Substitution variants of a nanobody designed against an Agenet domain-containing protein

The target was an Agenet domain-containing protein from Solanoideae.

Target sequence: MNFPSRGLVESQHKLSFEVGDNIEVLCQDSGMKGCWFRCKVLQVSEKCLKVQYDDILDCDGPEKLEEWISSNRVASPDKLGIRCIGRLTVRPQLLEDSSDYSIEVGAAVDAWWSDGWWEGVVAEYDVFGSGHLHVYFPGENRISEIQRKNVRISRDWMDDKWVEVKGKKGIRSFINSSLTNVSSSASKSQGTAKI

Starting nanobody, numbered sequentially along the chain: EVQLVESGGGLVQPGGSLTLSCAASGFTVEDYVSAWYRQAPGKKRELVAGIIGFDYTYYMDSVKGRFTISRDNAKNSVYLQMNSLRAEDTAVYYCATRLDNSPDTRYSESDILWGQGTLVTVSS

Predicted complex (target, then binder):
């Protein structure tokens, strides 16, 4: 009987996670599309992870929200077309310090808002002293005002490495068209359909 | 300065309905995660329902299909619509919001603003 070669790279189509790993999980449900939640891996099976959410409001240890999730589910394509096709909804926790980075209009960022890292694009940089950014969240077609300290440079996890997410040219024009469509078009408005 | 005030509790028969309200003051409720908890006599406090992000909702299994959490941002309020009530739903219901929203710290119970609670009694 031939054993599979251990440690060879020839079949490494996805990275395995281990119990105790800190990971991020992308939510794709309406109302939270584009939000990465911080999680800890509790159990590992062949194609699933049991995870515990670190930041969802359920405020004591064994009562934190837990669920089984797929370890190899592919994320839906993003609305702006700037995310890697084929990226998974599970990835290692992103720990890169981006406090020294220059953030420009159009940059791809994650914003810490409502207890998660929301994928977004900088729509406006407030130069007049507030230190806030206006971040467009394409998953929910919304803009929020976010303090710079609560923003990180966005990355994608592909093929066991962090890759750059390029920004969006003309983001202000895209936002104006998209928000106008939400307010003026009833049949295509967000939040009308729950599934 | 900041506070949550629950209302709408009371006595109701099994199968009945009740709407709980939670008025927030001193902060914008839309920017934070809010939830309803309950504590029955002799039991620990448990999560009933939560609302997060852009009105994404989640529920404990025993209330799914019977309870609905919602938020009215114009009134800065969170609601719990409770239908098909059962004796096991008898508890003090608490509104909660996590106000310290920072990625640099782990979740802590001290970050939660609690209301004083409203009693729901389901009895024939």
């Amino acid at each position: 009987m031939n054993f599979p070669s251990r440690g060879l790279v020839e079949s490494q189509h996805k990275l395995s996670f281990e119990v105790g790993d800190n990971i991020e999980v992308l939510c794709q449900d309406s109302g939270m599309k584009g939000c990465w939640f911080r999680c800890k891996v509790l159990q590992v099976s062949e194609k699933c992870l049991k995870v515990q959410y670190d930041d969802i409001l359920d405020c004591d240890g064994p009562e934190k929200l837990e669920e089984w999730i797929s370890s190899n589910r592919v994320a839906s394509p993003d609305k702006l077309g700037i995310r890697c096709i084929g990226r998974l909804t599970v990835r290692p926790q992103l720990l890169e310090d981006s406090s020294d980075y220059s953030i420009e209009v159009g940059a791809a960022v994650d914003a810490w808002w409502s207890d998660g890292w929301w994928e977004g694009v900088v729509a406006e940089y407030d130069v007049f002293g507030s230190g806030h950014l206006h971040v467009y969240f394409p998953g929910e077609n919304r803009i929020s005002e976010i303090q710079r300290k609560n923003v990180r440079i966005s990355r994608d996890w592909m093929d066991d490495k962090w890759v750059e997410v390029k920004g969006k040219k003309g983001i202000r024009s895209f936002i104006n068209s998209s928000l106008t469509n939400v307010s003026s078009s009833a049949s295509k408005s967000q939040g009308t359909a729950k599934i | 300065e900041v506070q949550l005030v629950e209302s709408g509790g009371g006595l109701v028969q099994p199968g009945g309905s009740l709407t709980l309200s939670c008025a927030a003051s001193g902060f914008t409720v839309e920017d934070y995660v809010s939830a309803w908890y309950r504590q029955a006599p002799g039991k620990k406090r448990e999560l009933v329902a939560g609302i997060i992000g852009f009105d994404y909702t989640y529920y404990m299994d025993s209330v799914k299909g019977r309870f609905t959490i919602s938020r009215d941002n114009a009134k800065n309020s969170v609601y719990l619509q409770m239908n098909s009530l059962r004796a096991e739903d008898t508890a003090v219901y608490y509104c909660a919001t996590r106000l310290d929203n920072s990625p640099d710290t782990r979740y802590s119970e001290s970050d939660i603003l609690w209301g004083q609670g409203t009693l729901v009694t389901v009895s024939s």

All structures and binding outcomes below were predicted by computation, and none was measured.

1. N101S was annotated as a large improvement in predicted affinity over the starting design, the first reference. In CDR3, N101 had hydrogen-bonded to target W112 and the backbone of target D115, and serine bonded to both residues as well. Binder D31 gained a backbone hydrogen bond with target S114, and binder D61 engaged target D60, while binder L47 lost target D58. The shorter polar side chain may have let the binder settle closer. This variant became the reference.

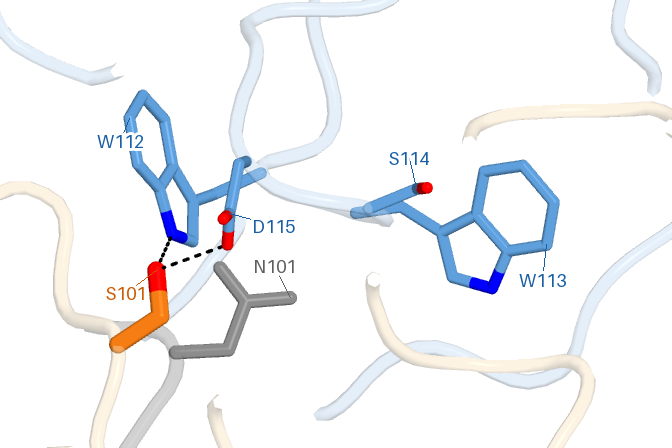
N101S beside target W112 and D115, with the old side chain gray, the new one orange and target residues blue. In every panel, a dashed line is a polar contact in that particular model; the text goes by what most predictions agree on, which may be fewer bonds.

2. Engineered into the reference, P103N greatly loosened predicted binding. The CDR3 proline had rested against target W112 and W117, with its backbone hydrogen-bonded to target R38. Asparagine kept only W112 of these and bonded to target N150 in a shifted pose. A flexible polar residue was probably a poor replacement for a rigid ring between two tryptophans.

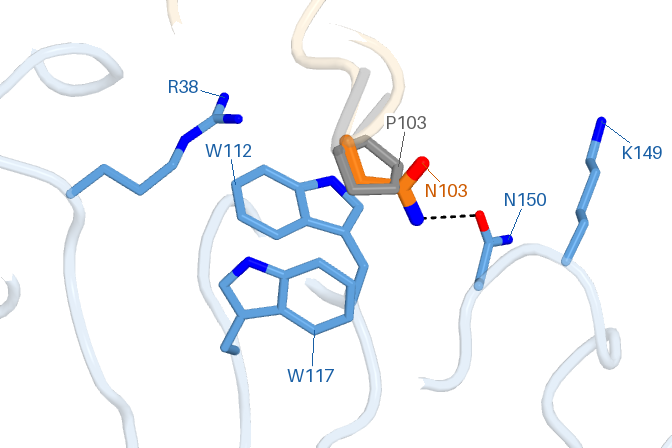
P103N with target R38, W112, W117 and N150.

3. The predicted annotation for F54Y/Y58H/P103L/T105S was strongly affinity-reducing. In the reference, CDR2 residue F54 lay among target G31, W113, W118, F137, E140 and R142, binder Y58 touched target C59, and the backbones of binder P103 and T105 bonded to target R38. The variant could not be placed reliably on the target, so its contacts were unknown and no single substitution could be blamed.

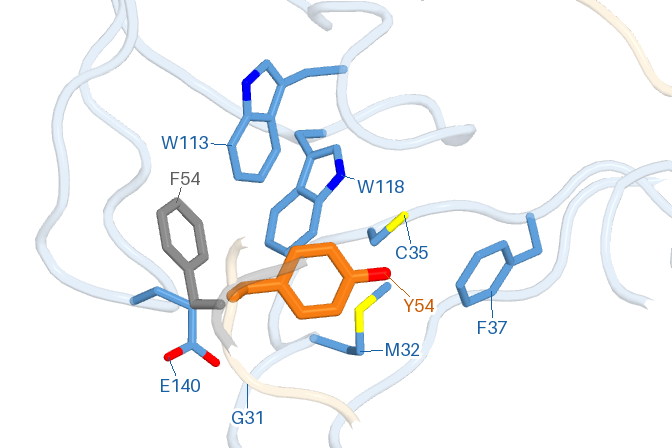
F54Y, laid onto the reference pose, among target G31, W113, W118 and E140.

4. The Y58R variant was classified as roughly neutral for predicted affinity. Arginine at this CDR2 position only grazed target I56, L57, C59 and L65, and binder I52 lost contact with target F37. The tyrosine's former contact with target C59 thus appeared to contribute little. The reference was retained.

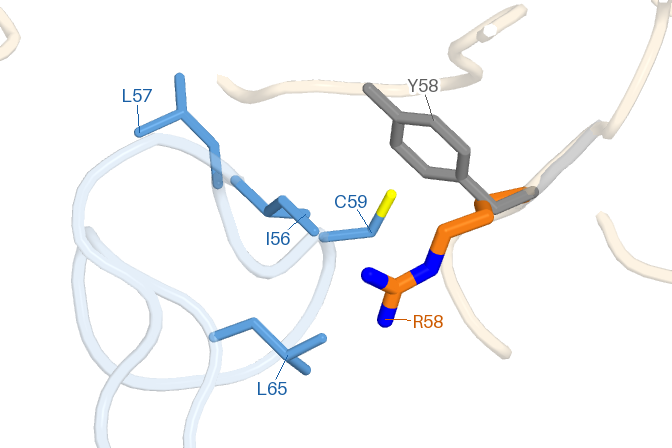
Y58R near target I56, L57, C59 and L65.

5. What V33T/I52R/Y58R/S110D produced was tighter predicted binding. In CDR1, V33 had lain against target S114 and D115, whereas threonine, similar in size, hydrogen-bonded to D115. In CDR2, R52 kept the isoleucine's contact with target M32 and exchanged target F37 for a hydrogen bond to the backbone of target D55. Binder R58 met target L65 in place of C59, and CDR3 position 110 had no stable contact before or after. The new hydrogen bonds plausibly suited this polar surface, although their effects were not isolated. All four substitutions were carried forward.

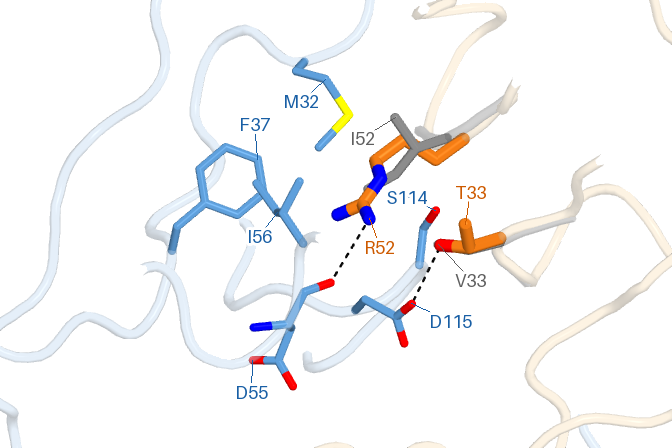
I52R and V33T with target M32, F37, D55 and D115.

6. With G53M, the nanobody was predicted to bind far less readily. The CDR2 glycine had hydrogen-bonded through its backbone to target S114. Methionine instead pressed against target W113, S114 and W118, and the pose moved. Although new hydrogen bonds formed elsewhere, binder D31 lost its bonds to target W113 and S114, and binder T33 its bond to target D115, suggesting little room for a side chain.

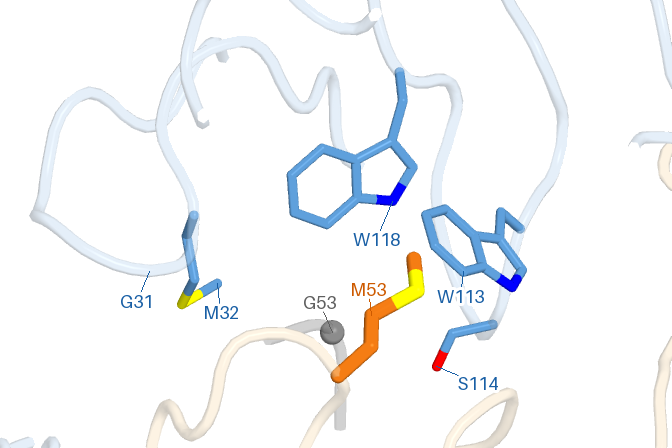
G53M beside target W113, S114 and W118.

7. P103M was annotated as a steep decline in computed affinity. Methionine retained the proline's contacts with target R38, W112 and W117 and added N150. However, the binder shifted, and its R52, R58 and M60 lost contacts with target D55, L65 and C59, respectively. Hydrophobic character alone seemed insufficient, perhaps because proline also fixed the shape of the loop.

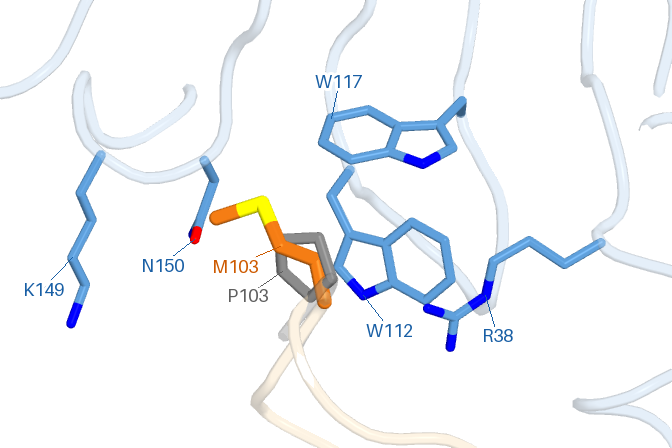
P103M with target R38, W112, W117 and N150.

8. Introduced into the reference, R98F greatly weakened modelled binding. This CDR3 arginine had formed salt bridges with target D55 and D115, despite the nearby positive charge of target R38. Phenylalanine made neither bridge and leaned on target L57 in an altered pose. That nonpolar contact apparently could not make up for removing the charge between the two aspartates.

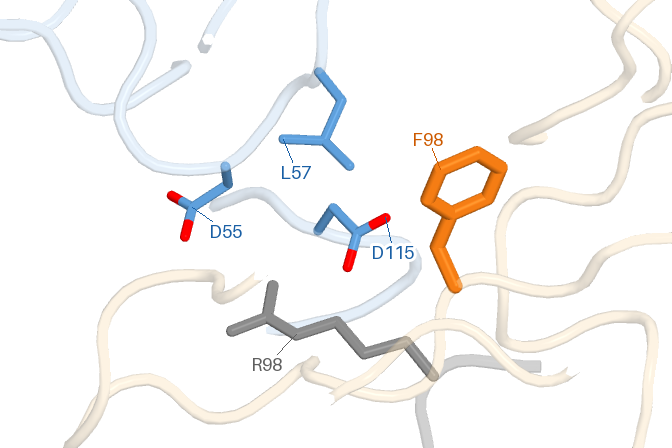
R98F with target D55, L57 and D115.

9. For S102F, the computed annotation was strongly affinity-reducing. The CDR3 serine had only brushed target R38 and W112. Phenylalanine reached target W117, K149 and N150, but the pose changed, binder R52 lost its hydrogen bond to target D55, and binder R58 and M60 left target L65 and C59. The bulky ring probably made its local contacts at the expense of the wider fit.

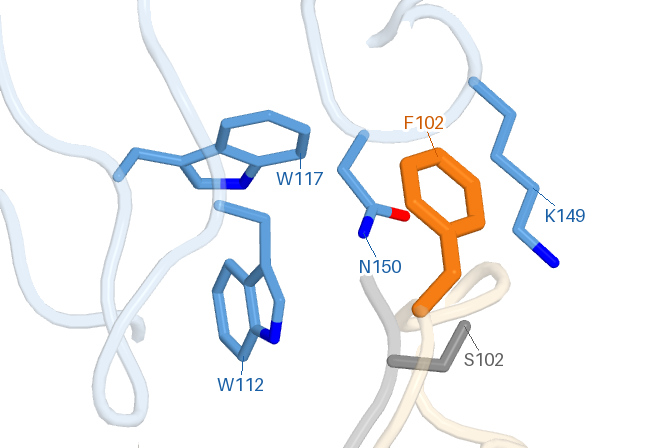
S102F near target W112, W117, K149 and N150.

10. G26Y was classified as approximately neutral for predicted affinity. Neither glycine nor tyrosine at this CDR1 position made lasting contact with the target, consistent with a site outside the interface. The substitution was not kept.

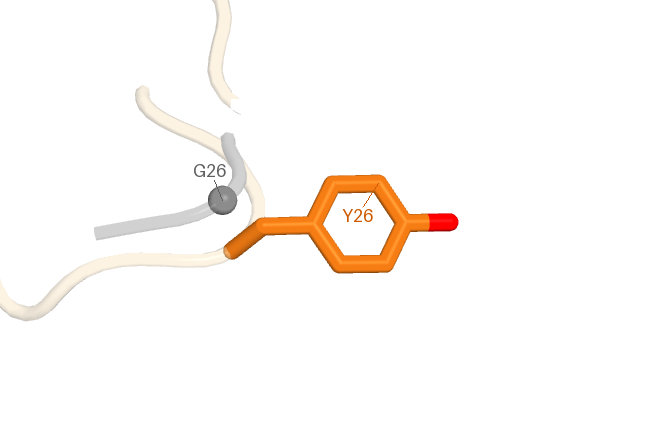
G26Y, with no target residue close enough to be drawn.

11. What I112L yielded was stronger predicted binding. Neither isomer at this CDR3 position contacted the target persistently. Elsewhere, binder Y107 gained contact with target D55, and binder R106 was no longer close to the like charge of target K40. An indirect adjustment of the loop was possible, but direct contacts did not explain the gain. This variant became the reference.

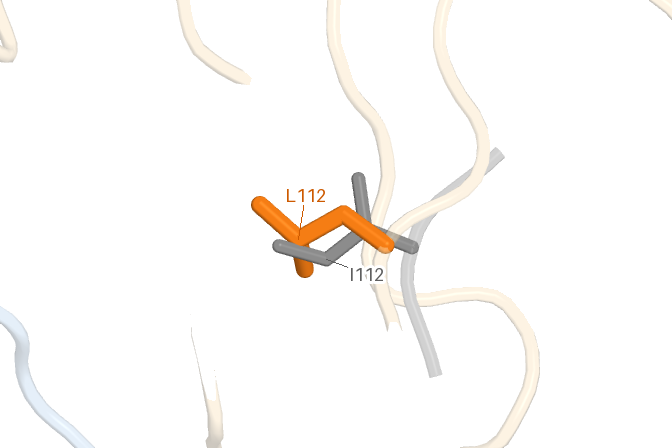
I112L, with no target residue near enough to appear.

12. Carrying P103L, the nanobody was expected to bind much less readily. Leucine preserved the backbone hydrogen bond to target R38 and the contacts with target W112 and W117, so the contacts did not account for the loss. Together with the asparagine and methionine variants, this pointed to a need for proline's compact ring or its constrained backbone.

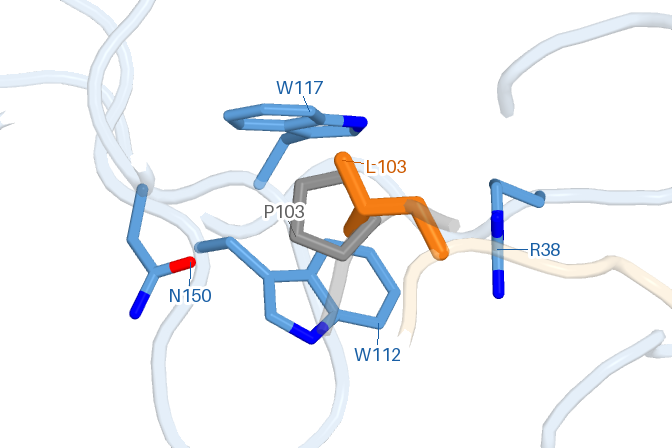
P103L with target R38, W112, W117 and N150.

13. G53K was annotated as a large drop in predicted affinity. Lysine kept the backbone bond to target S114 and lay against target W113, but binder D31 lost its hold on both. A new salt bridge from binder R52 to target D115 did not compensate. Since methionine had also disrupted binder D31, crowding was a likelier cause than charge.

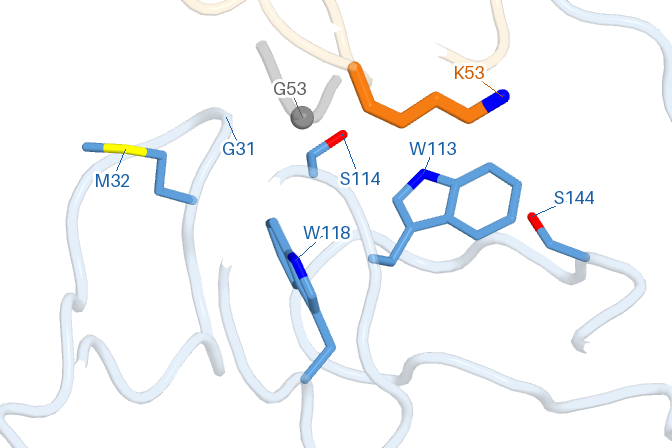
G53K beside target W113, S114 and W118.

14. Built into the reference, R52I/S101N/T105S/R106S loosened predicted binding. Binder I52 kept target M32 but lost target I56 and the backbone bond to D55, while binder N101 bonded to target W112 but not D115. In CDR3, S105 lacked the threonine's backbone bond to target R38, and S106 gave up the arginine's salt bridge with target D54. Each substitution removed a polar interaction, so the decline could not be assigned to one.

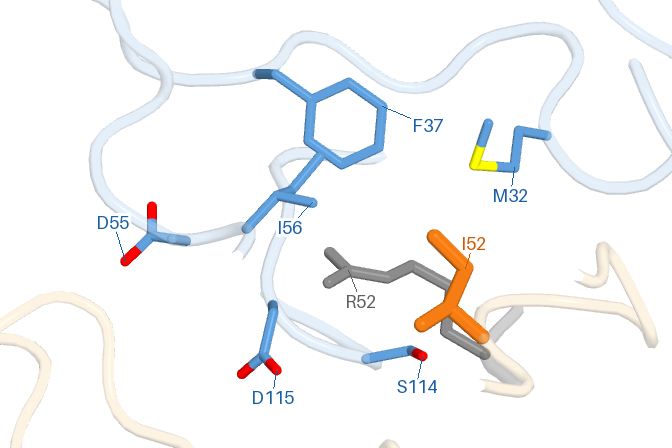
R52I with target M32, D55 and I56.

15. The predicted annotation for Y107F was essentially affinity-neutral. Both rings at this CDR3 position lay against target D55 and L57, and binder E109 gained contact with the same leucine. The tyrosine hydroxyl appeared dispensable, and the reference stayed unchanged.

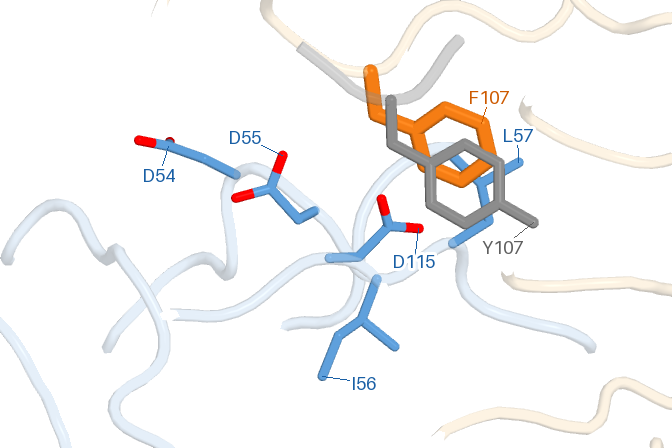
Y107F beside target D55 and L57.

16. R52I/S101N/T105V/D111N was classified as sharply reducing predicted affinity. Binder I52 again kept only target M32, and binder V105 lost the backbone bond to target R38. Binder N101 bonded to target W112 and the D115 backbone, while CDR3 position 111 had no stable contact in either form. Binder D31 also lost the backbone bond with target S114 that had appeared with N101S. Reversing that substitution may have contributed, but the four effects were not separated.

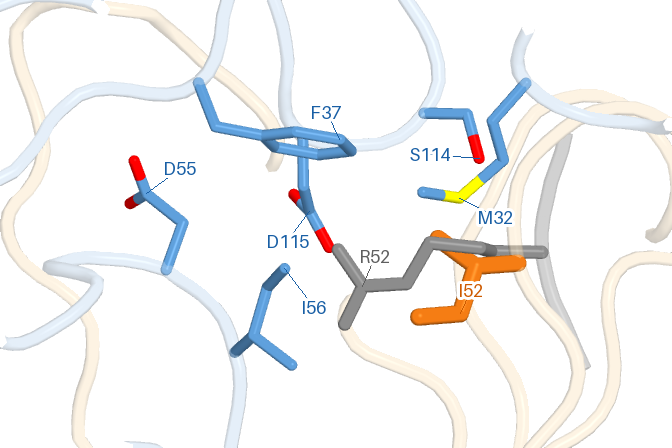
R52I near target M32, F37, D55 and I56.

The best design overall was variant 11, which carried V33T/I52R/Y58R/N101S/S110D/I112L. It was predicted to bind far better than the starting design, and its interface was modelled with confidence.

Final sequence: EVQLVESGGGLVQPGGSLTLSCAASGFTVEDYTSAWYRQAPGKKRELVAGIRGFDYTRYMDSVKGRFTISRDNAKNSVYLQMNSLRAEDTAVYYCATRLDSSPDTRYSEDDLLWGQGTLVTVSS

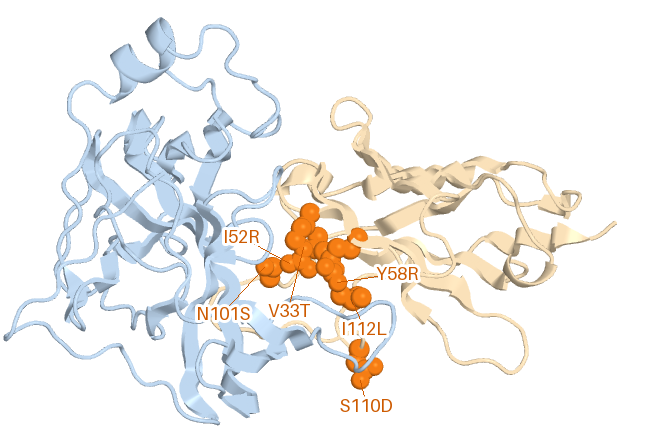
The final complex, with the target pale blue, the binder pale orange and side chains that differ from the start as orange spheres.

Against this target, the predictions favored polar and positive partners for the acidic surface. Binder R98 bridged target D55 and D115, and serine was much preferred to asparagine at binder position 101, beside target W112 and D115. Binder T33, R52 and R106 bonded to target D115, D55 and D54, respectively, although support for them came only from combined substitutions. At the target's aromatic surfaces, the favored design held P103 against target W112 and W117, and F54, never varied alone, among target W113, W118 and F137. Leucine was favored over isoleucine at binder position 112 without steady contact, while position 107 accepted tyrosine or phenylalanine and position 58 tyrosine or arginine. In the binder, the predictions argued against replacing G53 with a long side chain, adding an aromatic ring at position 102, giving up the proline at 103, or exchanging the charge of R98 for a nonpolar ring.